# A helical minibinder against a glycolipid transfer protein domain

The starting design is a 63-residue minibinder that lays two helices against a glycolipid transfer protein domain-containing protein from Mesangiospermae. All structures and binding changes described here are computational predictions, not experimental observations.

Target sequence: MEGTVFTPSLEGMKHVKSESGVILTKPFLEVCKHILPVLEAGTKYASDPSKYEQLHSMVTVEVSAKIAKSSSSCTNGLLWLTRAMDFLVALFHNLVKHPEWQMSQACSDAYNKTLKKWHGWHASSSFSVAIKLPSERKKFMEIISGSGDINADIDKFCATFSPLLAANHKFLASVGMDDLKAS

Starting design: MKKKKLSFEDKLEKFLKKKLKKDTKEFKKELGGKISKKKAKIKAWLFLLPSGYYIYEQFLSSF

Modelled complex:
């Protein structure tokens, strides 16, 4: 493997914004897909690119059509993708900043800071069980590092990607869609 | 000491292990085999962690 697991996402980050600074749907989802599988929103982009080319425009379309709160909406998908990426950014930051932490500690801290407030008992139970399915920290870090400098790539990824997540949250909040909880 | 009944958490863990295995295979296949099985498993696990609500509903539907 050339570079780290982040190498494709860092390359893709160069294309996420248009010249006018607007977040573009397809490039944004491709950056996410290199780390976290994202299946549904890309399909709607392909079906109507003029409606869904700009990431936040697909939310505006669904809000106007009164389907944004549907569990199958692109808006709901974007909200939970954004929250999932908040968690992953926090997790990777923990791994760089706390080299002495085991994976379970790094995961738990990241979860408590990001997803816990949006999760009910059932989602929290799934998380608590999932962290027991571990890669050992050393093996995990070796796999994601490949031949590259994982600490440098994590720092660059977090610095460039976190503002995109913040922009998503700001936009979703502006249309009343950033405060939904799960059970 | 009584024999342990399979708890709700034990059933959930078994379900999550099965899902992790399935998703690992699916993610490896999605990229035409370009990604190693080890990386596919890590991506599957990283997906599993933040997706608790969605995954828990799938678990309940399996009953």
């Amino acid at each position: 493997m050339e570079g780290t697991v982040f190498t494709p996402s860092l390359e893709g980050m160069k294309h996420v914004k248009s010249e006018s600074g607007v977040i573009l749907t397809k490039p944004f989802l491709e950056v996410c897909k290199h780390i976290l599988p994202v299946l549904e929103a890309g399909t709607k982009y392909a079906s109507d690119p003029s409606k869904y080319e700009q990431l936040h425009s697909m939310v505006t379309v669904e809000v106007s059509a009164k389907i944004a709160k549907s569990s199958s909406s692109c808006t709901n998908g974007l909200l939970w993708l954004t929250r999932a990426m908040d968690f992953l950014v926090a997790l990777f930051h923990n791994l760089v900043k706390h080299p002495e932490w085991q994976m379970s500690q790094a995961c738990s801290d990241a979860y408590n800071k990001t997803l816990k407030k949006w999760h009910g008992w059932h989602a929290s139970s799934s998380f608590s069980v999932a962290i027991k399915l571990p890669s050992e920290r050393k093996k995990f870090m070796e796999i994601i590092s490949g031949s590259g400098d994982i600490n440098a790539d994590i720092d660059k990824f977090c610095a460039t990607f976190s503002p995109l997540l913040a922009a998503n949250h700001k936009f979703l909040a502006s249309v009343g869609m950033d405060d939904l909880k799960a059970s | 000491m009584k024999k342990k009944k399979l708890s709700f958490e034990d059933k959930l863990e078994k379900f999550l292990k099965k899902k992790l295995k399935k998703d690992t295979k699916e993610f490896k296949k999605e990229l035409g085999g370009k990604i190693s099985k080890k990386k596919a498993k890590i991506k599957a696990w990283l997906f599993l962690l933040p997706s608790g609500y969605y995954i828990y509903e799938q678990f309940l539907s399996s009953f």

Helix 2 supplies most of the interface. Its Ile42, Trp45, Leu46, Leu49 and Pro50 meet a hydrophobic surface that includes target Phe87, Leu88, Phe127 and Phe140. Helix 1 rests Leu12 and Leu16 near target Val129, and Phe27 on target Pro37.

## The Ala130 patch and the target's N-terminus

For binding to the target, L12M with L48N is predicted to be harmful. Binder Met12 keeps the leucine's contact with target Val129, but Asn48 loses the contact with target Ala130. Putting a polar amide against this nonpolar patch is the likelier cost, although the paired replacements leave that open. The starting design stays.

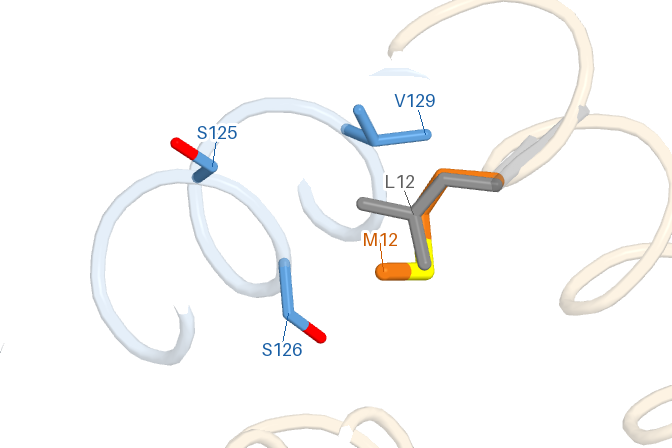
L12M beside target Ser125, Ser126 and Val129, with the old side chain gray, the new one orange and the target's residues blue. Throughout, dashed lines are the polar contacts of just the one model drawn; the text counts only contacts that most of the models share.

D23W with K39R is predicted to make a better binder. Binder Lys39 lies against target Met1, whereas Arg39 hydrogen-bonds to the backbone of target Gly3, Ile143 and Ile144, as suits a guanidinium group with several donors. Binder position 23 has no stable contact before or after, so arginine offers the more visible explanation without being the proven cause. Both replacements carry forward.

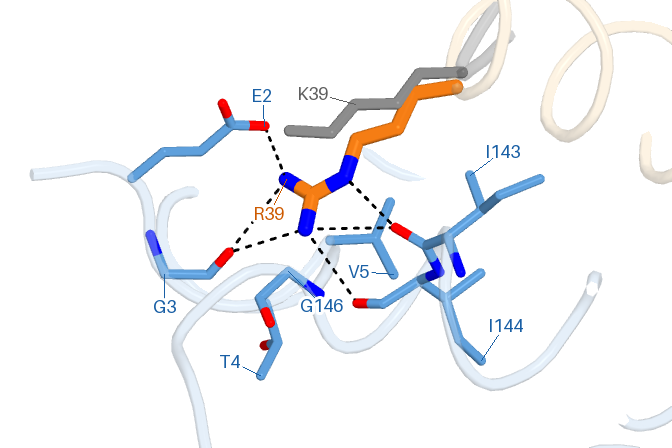
K39R among target Gly3, Thr4, Val5, Ile143 and Ile144.

## The Phe87 surface and its edges

P50L and Y54H, applied to this binder, yield predicted binding about equal to that of the best design so far. Binder Leu50 adds target Leu36 and Leu88 to the proline's partners, Ala84 and Phe87, while His54 gives up a marginal contact with target Glu40. Some packing is lost elsewhere, which may offset the extra reach. Neither replacement is kept.

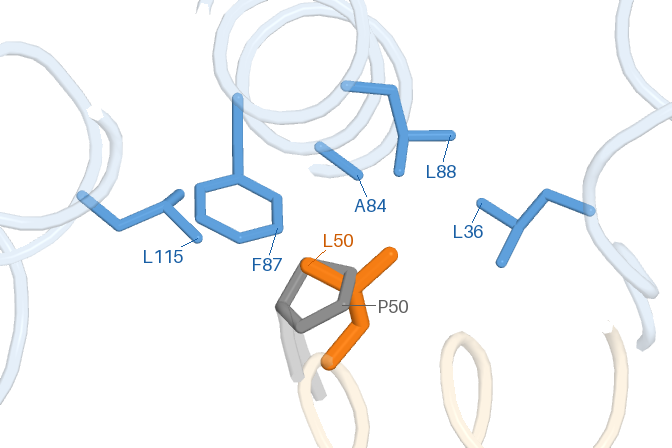
P50L with target Leu36, Ala84, Phe87, Leu88 and Leu115.

Under L12M and R39Q, predicted affinity holds steady. Binder Met12 still meets target Val129, and Gln39 touches target Met1 and Ile143 without the arginine's hydrogen bonds. Those bonds therefore seem less important than they look. The tolerance of Met12 here also points toward L48N as the liability in the first design. The binder retains Leu12 and Arg39.

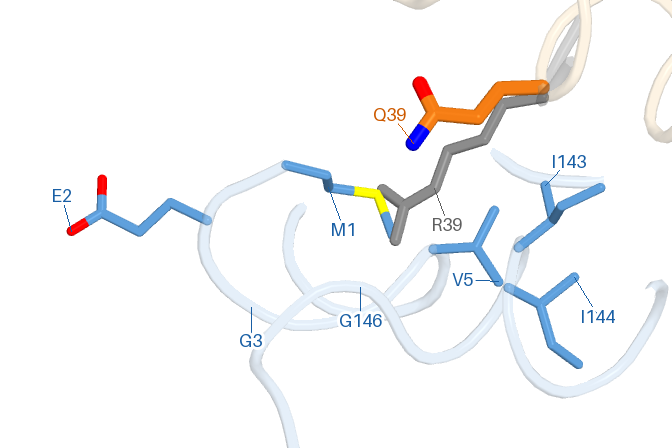
R39Q near target Met1, Gly3, Ile143 and Ile144.

For binding to the target, K38Y, P50K and E57K together are predicted to be very harmful. The binder can no longer be placed reliably, so its new contacts are unknown. Binder Pro50 sits against target Ala84 and Phe87, and burying a lysine's charge there is a plausible cause. The replacements near target Ile143 and Ser183 may contribute too, and all three are dropped.

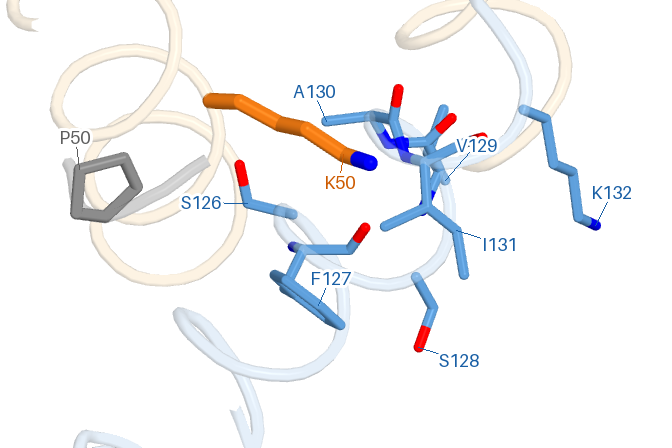
P50K, with the variant laid onto the earlier design's pose, alongside target Ser126 through Lys132.

R39F with L49Y comes out as a far worse binder in the prediction. Binder Phe39 cannot make the arginine's side-chain hydrogen bonds and touches only target Val5. Binder Tyr49 trades target Ile131 for Cys107, the pose shifts, and binder Pro50 loses target Phe87. Since Gln39 gives up the same bonds at little apparent cost, a larger, hydroxyl-bearing ring fitting poorly at position 49 is a reasonable suspect. The design is set aside.

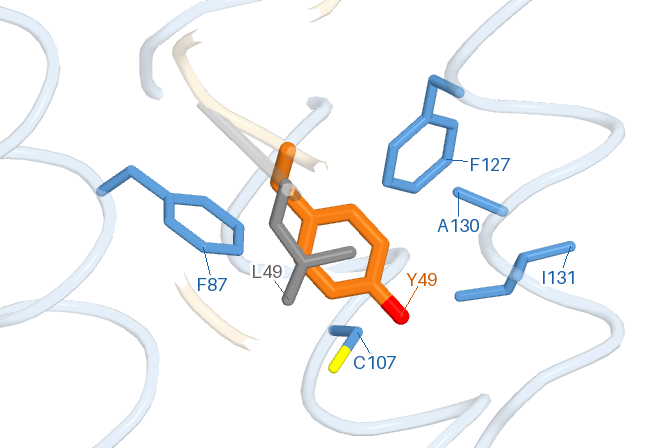
L49Y among target Phe87, Cys107, Phe127, Ala130 and Ile131.

Y53A and Y56N yield a binder expected to match the best design so far. Binder Ala53 gives up most of the tyrosine's packing at target Ala182 and Ser183, while Asn56 adds hydrogen bonds to target Ser126 and the His122 backbone. The effects may cancel, or neither ring may matter much. Both tyrosines stay.

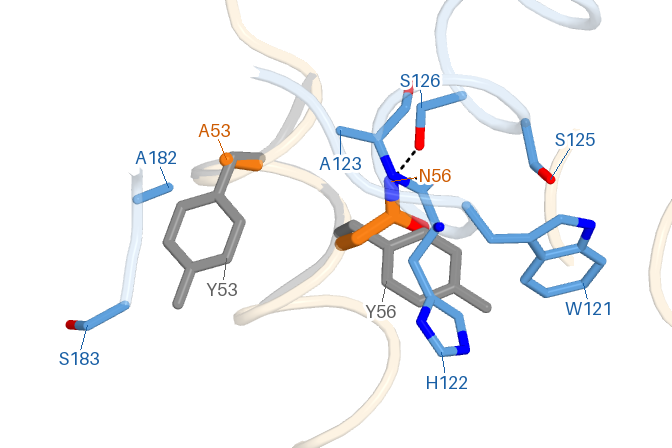
Y56N and Y53A with target His122, Ala123, Ser126, Ala182 and Ser183.

## Helix 1 and the neighboring face of helix 2

Under L16F, R39N and L48K, predicted affinity falls sharply. No dependable bound arrangement emerges, so new contacts cannot explain the loss. Beforehand, binder Leu16 lies on target Val129 and Ala130, and binder Leu48 grazes target Leu133. Extra bulk and a charge beside this nonpolar patch could both interfere, and Asn39 cannot be excluded. None is kept.

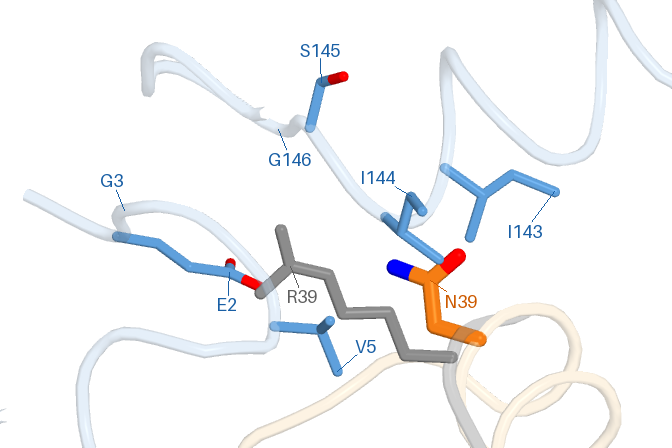
R39N, with the variant laid onto the earlier design's pose, near target Gly3, Val5, Ile143 and Ile144.

For binding to the target, L16V with L46M is modelled as harmful. The binder's shorter Val16 keeps target Val129 but no longer reaches Ala130. Binder Met46 meets the same target residues as leucine, Leu88, Phe92 and Phe140, so any cost there may come from shape or flexibility. Both leucines remain.

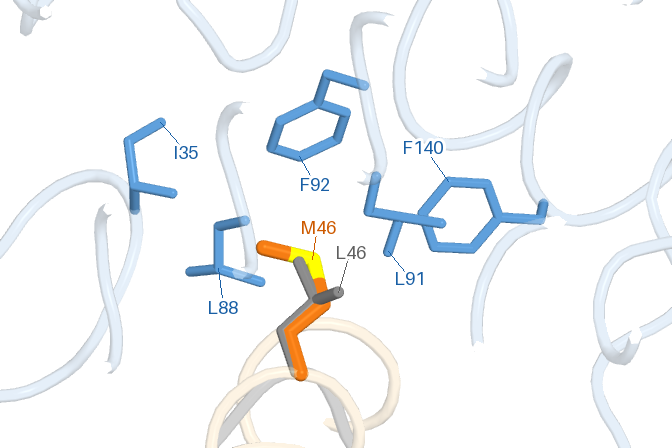
L46M among target Ile35, Leu88, Leu91, Phe92 and Phe140.

L16Q, L31R and K43L together make a better predicted binder. Binder Gln16 preserves the packing on target Val129 and Ala130 and adds hydrogen bonds to Ser126 and the Ala130 backbone. A polar group can evidently suit this patch when it finds partners. Binder Arg31 takes over Lys43's bond to the backbone of target Lys33, while binder Leu43 settles against target Ile35 and Pro37. The credit cannot be divided, and all three carry forward.

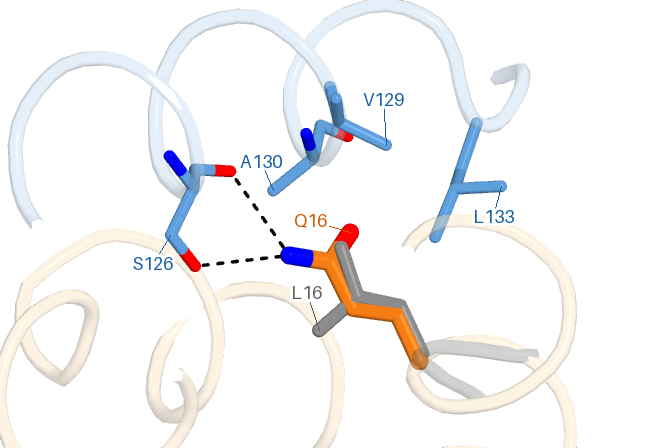
L16Q beside target Ser126, Val129, Ala130 and Leu133.

K38L and Y56D, applied to this new binder, yield about the same computed binding. Binder Leu38 touches target Ile143 just as lysine does. Binder Asp56 loses target His122, which binder Phe8 now reaches, perhaps in compensation. Neither replacement is adopted.

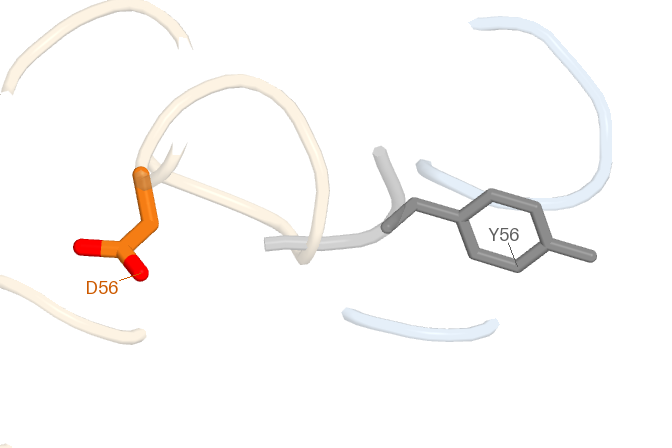
Y56D, with the old binder laid onto the new pose and no target residue close enough to draw.

## The Leu36–Leu39 loop and surrounding contacts

Under P50V and Y53K, predicted affinity goes up. Binder Val50 keeps target Ala84 and Phe87 and adds Leu36 and Leu115, while binder Lys53 retains only packing on target Ser183. Leucine at position 50 also widens contact, yet its design brings no gain, so valine's compact shape may matter more than reach. The accompanying replacements differ, which keeps this an inference. Both Val50 and Lys53 carry forward.

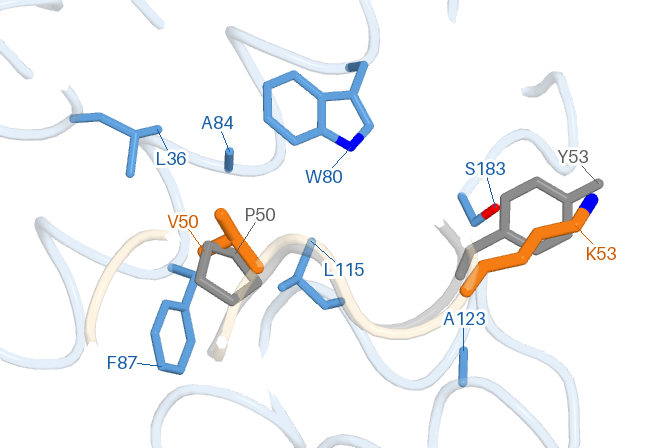
P50V and Y53K with target Leu36, Ala84, Phe87, Leu115 and Ser183.

For binding to the target, F27V with Y54E is predicted to be beneficial. Binder Val27 touches target Leu39 as well as Pro37, and binder Trp23 now reaches that leucine too, possibly because the smaller valine leaves room. Binder Glu54 forms a salt bridge with target Lys44, where tyrosine only brushes target Glu40. Packing and charge pairing may both help, and this becomes the best design so far.

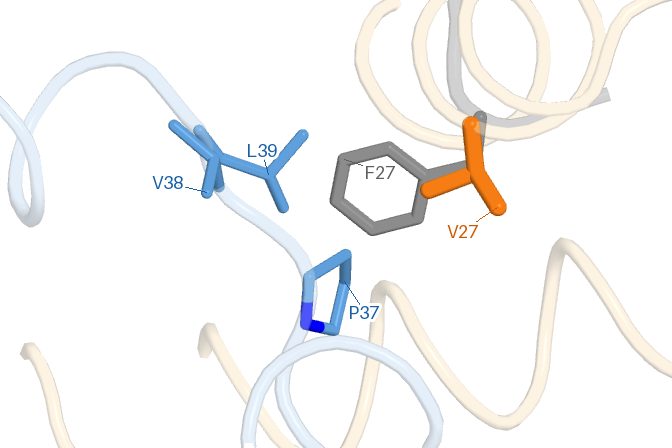
F27V against target Pro37, Val38 and Leu39.

L46M, L48T and E57K together give a worse predicted binder. Binder Met46 keeps target Leu88 and Phe92, Thr48 only skims target Ala130, and Lys57 loses the glutamate's hydrogen bond to target His122. Each replacement repeats or resembles one from an earlier losing design, so no single culprit stands out. All are dropped.

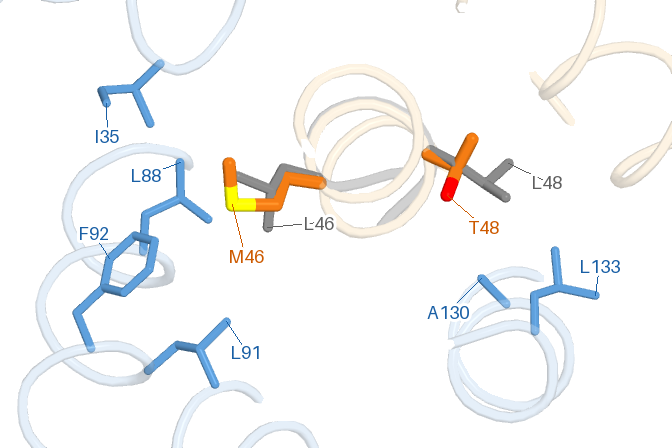
L46M and L48T with target Leu88, Phe92, Ala130 and Leu133.

L43M and F47Y yield a binder modelled as equivalent to the best design so far. Binder Met43 keeps target Pro37 but loses Ile35. Binder Tyr47 exchanges target Ala41 and Trp80 for Pro37 and a hydrogen bond to the Gly42 backbone. This looks like an even trade, and neither replacement is kept.

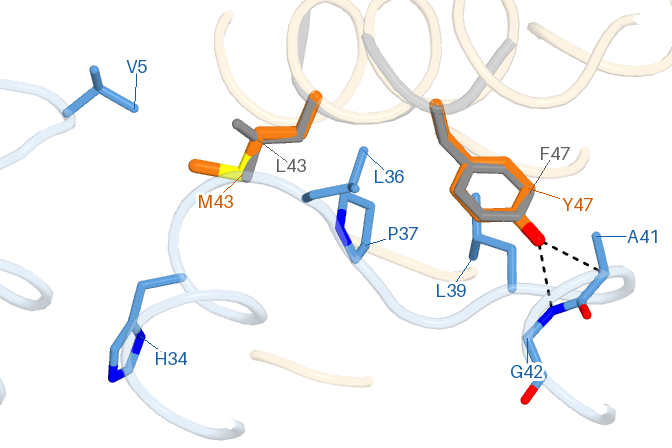
F47Y and L43M beside target Leu36, Pro37, Leu39, Ala41 and Gly42.

Under S7T and Q58E, computed affinity holds steady. Binder position 7 has no lasting target contact with either side chain, and Glu58 loses only a faint contact with target Glu40. Both positions appear peripheral, and the best design so far is unchanged.

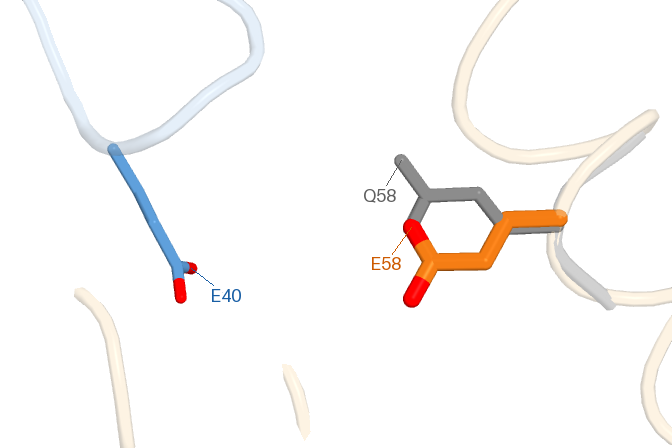
Q58E near target Glu40.

For binding to the target, L20Y with L43I is predicted to be harmful. The direct contacts do not explain it: binder position 20 still grazes target Leu133, and Ile43 still meets target Ile35 and Pro37. Elsewhere, binder Glu13, Lys19 and Trp23 lose target Leu133, Glu40 and Leu39 respectively, which suggests that helix 1 sits less well. Neither replacement carries forward.

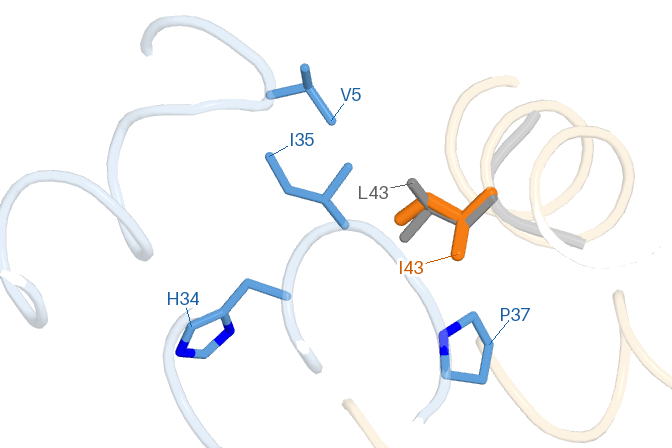
L43I among target Val5, His34, Ile35 and Pro37.

L6M with F47A is probably a neutral change, going by the prediction. Binder position 6 makes no consistent contact either way. Binder Ala47 touches only target Pro37, giving up the ring's contacts with Leu36, Leu39, Ala41 and Trp80. A well-connected side chain can thus be apparently dispensable. With no gain, the binder retains Leu6 and Phe47.

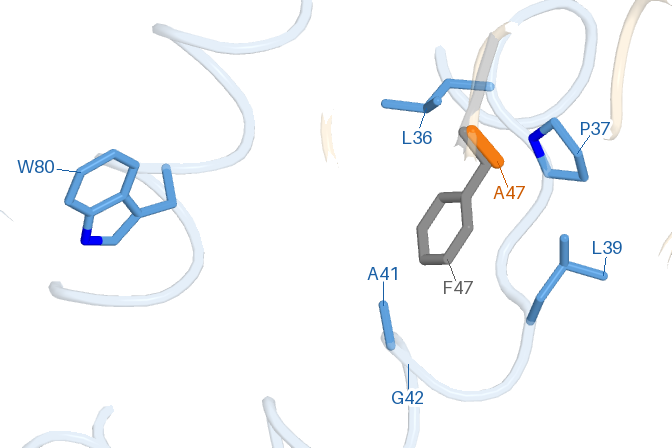
F47A with target Leu36, Pro37, Leu39, Ala41 and Trp80.

## The whole interface

The best design overall carries L16Q, D23W, F27V, L31R, K39R, K43L, P50V, Y53K and Y54E. It is predicted to bind far better than the starting design, and its interface is modelled with confidence.

Final design: MKKKKLSFEDKLEKFQKKKLKKWTKEVKKERGGKISKKRAKILAWLFLLVSGKEIYEQFLSSF

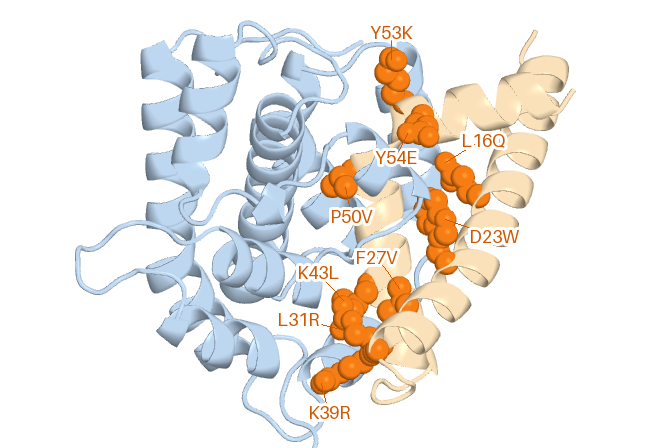
The final complex, with the target pale blue, the binder pale orange and the side chains that differ from the start shown as orange spheres.

The predictions favor a hydrophobic face on helix 2. Binder Leu46, Leu49 and a compact Val50 cover the surface around target Phe87 and Leu88, Leu48 meets target Ala130, and Leu43 meets target Ile35 and Pro37. Binder Ile42 and Trp45 extend this face toward target Phe140, though neither is ever replaced.

Around that face, the favored designs give polar side chains specific partners: binder Gln16 with target Ser126, Arg31 with the backbone of target Lys33, Glu54 with target Lys44, and Glu57 with target His122. Binder Trp23 and Val27 cover target Leu39. Binder Arg39 reaches the target's N-terminus, although glutamine appears to serve about as well, and binder positions 47, 53 and 56 tolerate very different side chains.

The predictions disfavor designs with polar or charged residues at binder position 48, lysine at 50 or 57, tyrosine at 49, methionine at 46, valine or phenylalanine at 16, or Tyr20 paired with Ile43. Because every replacement comes with others, these are cautions rather than isolated effects. Overall, they favor closely fitting nonpolar side chains in the center, with polar groups placed where the target offers a partner.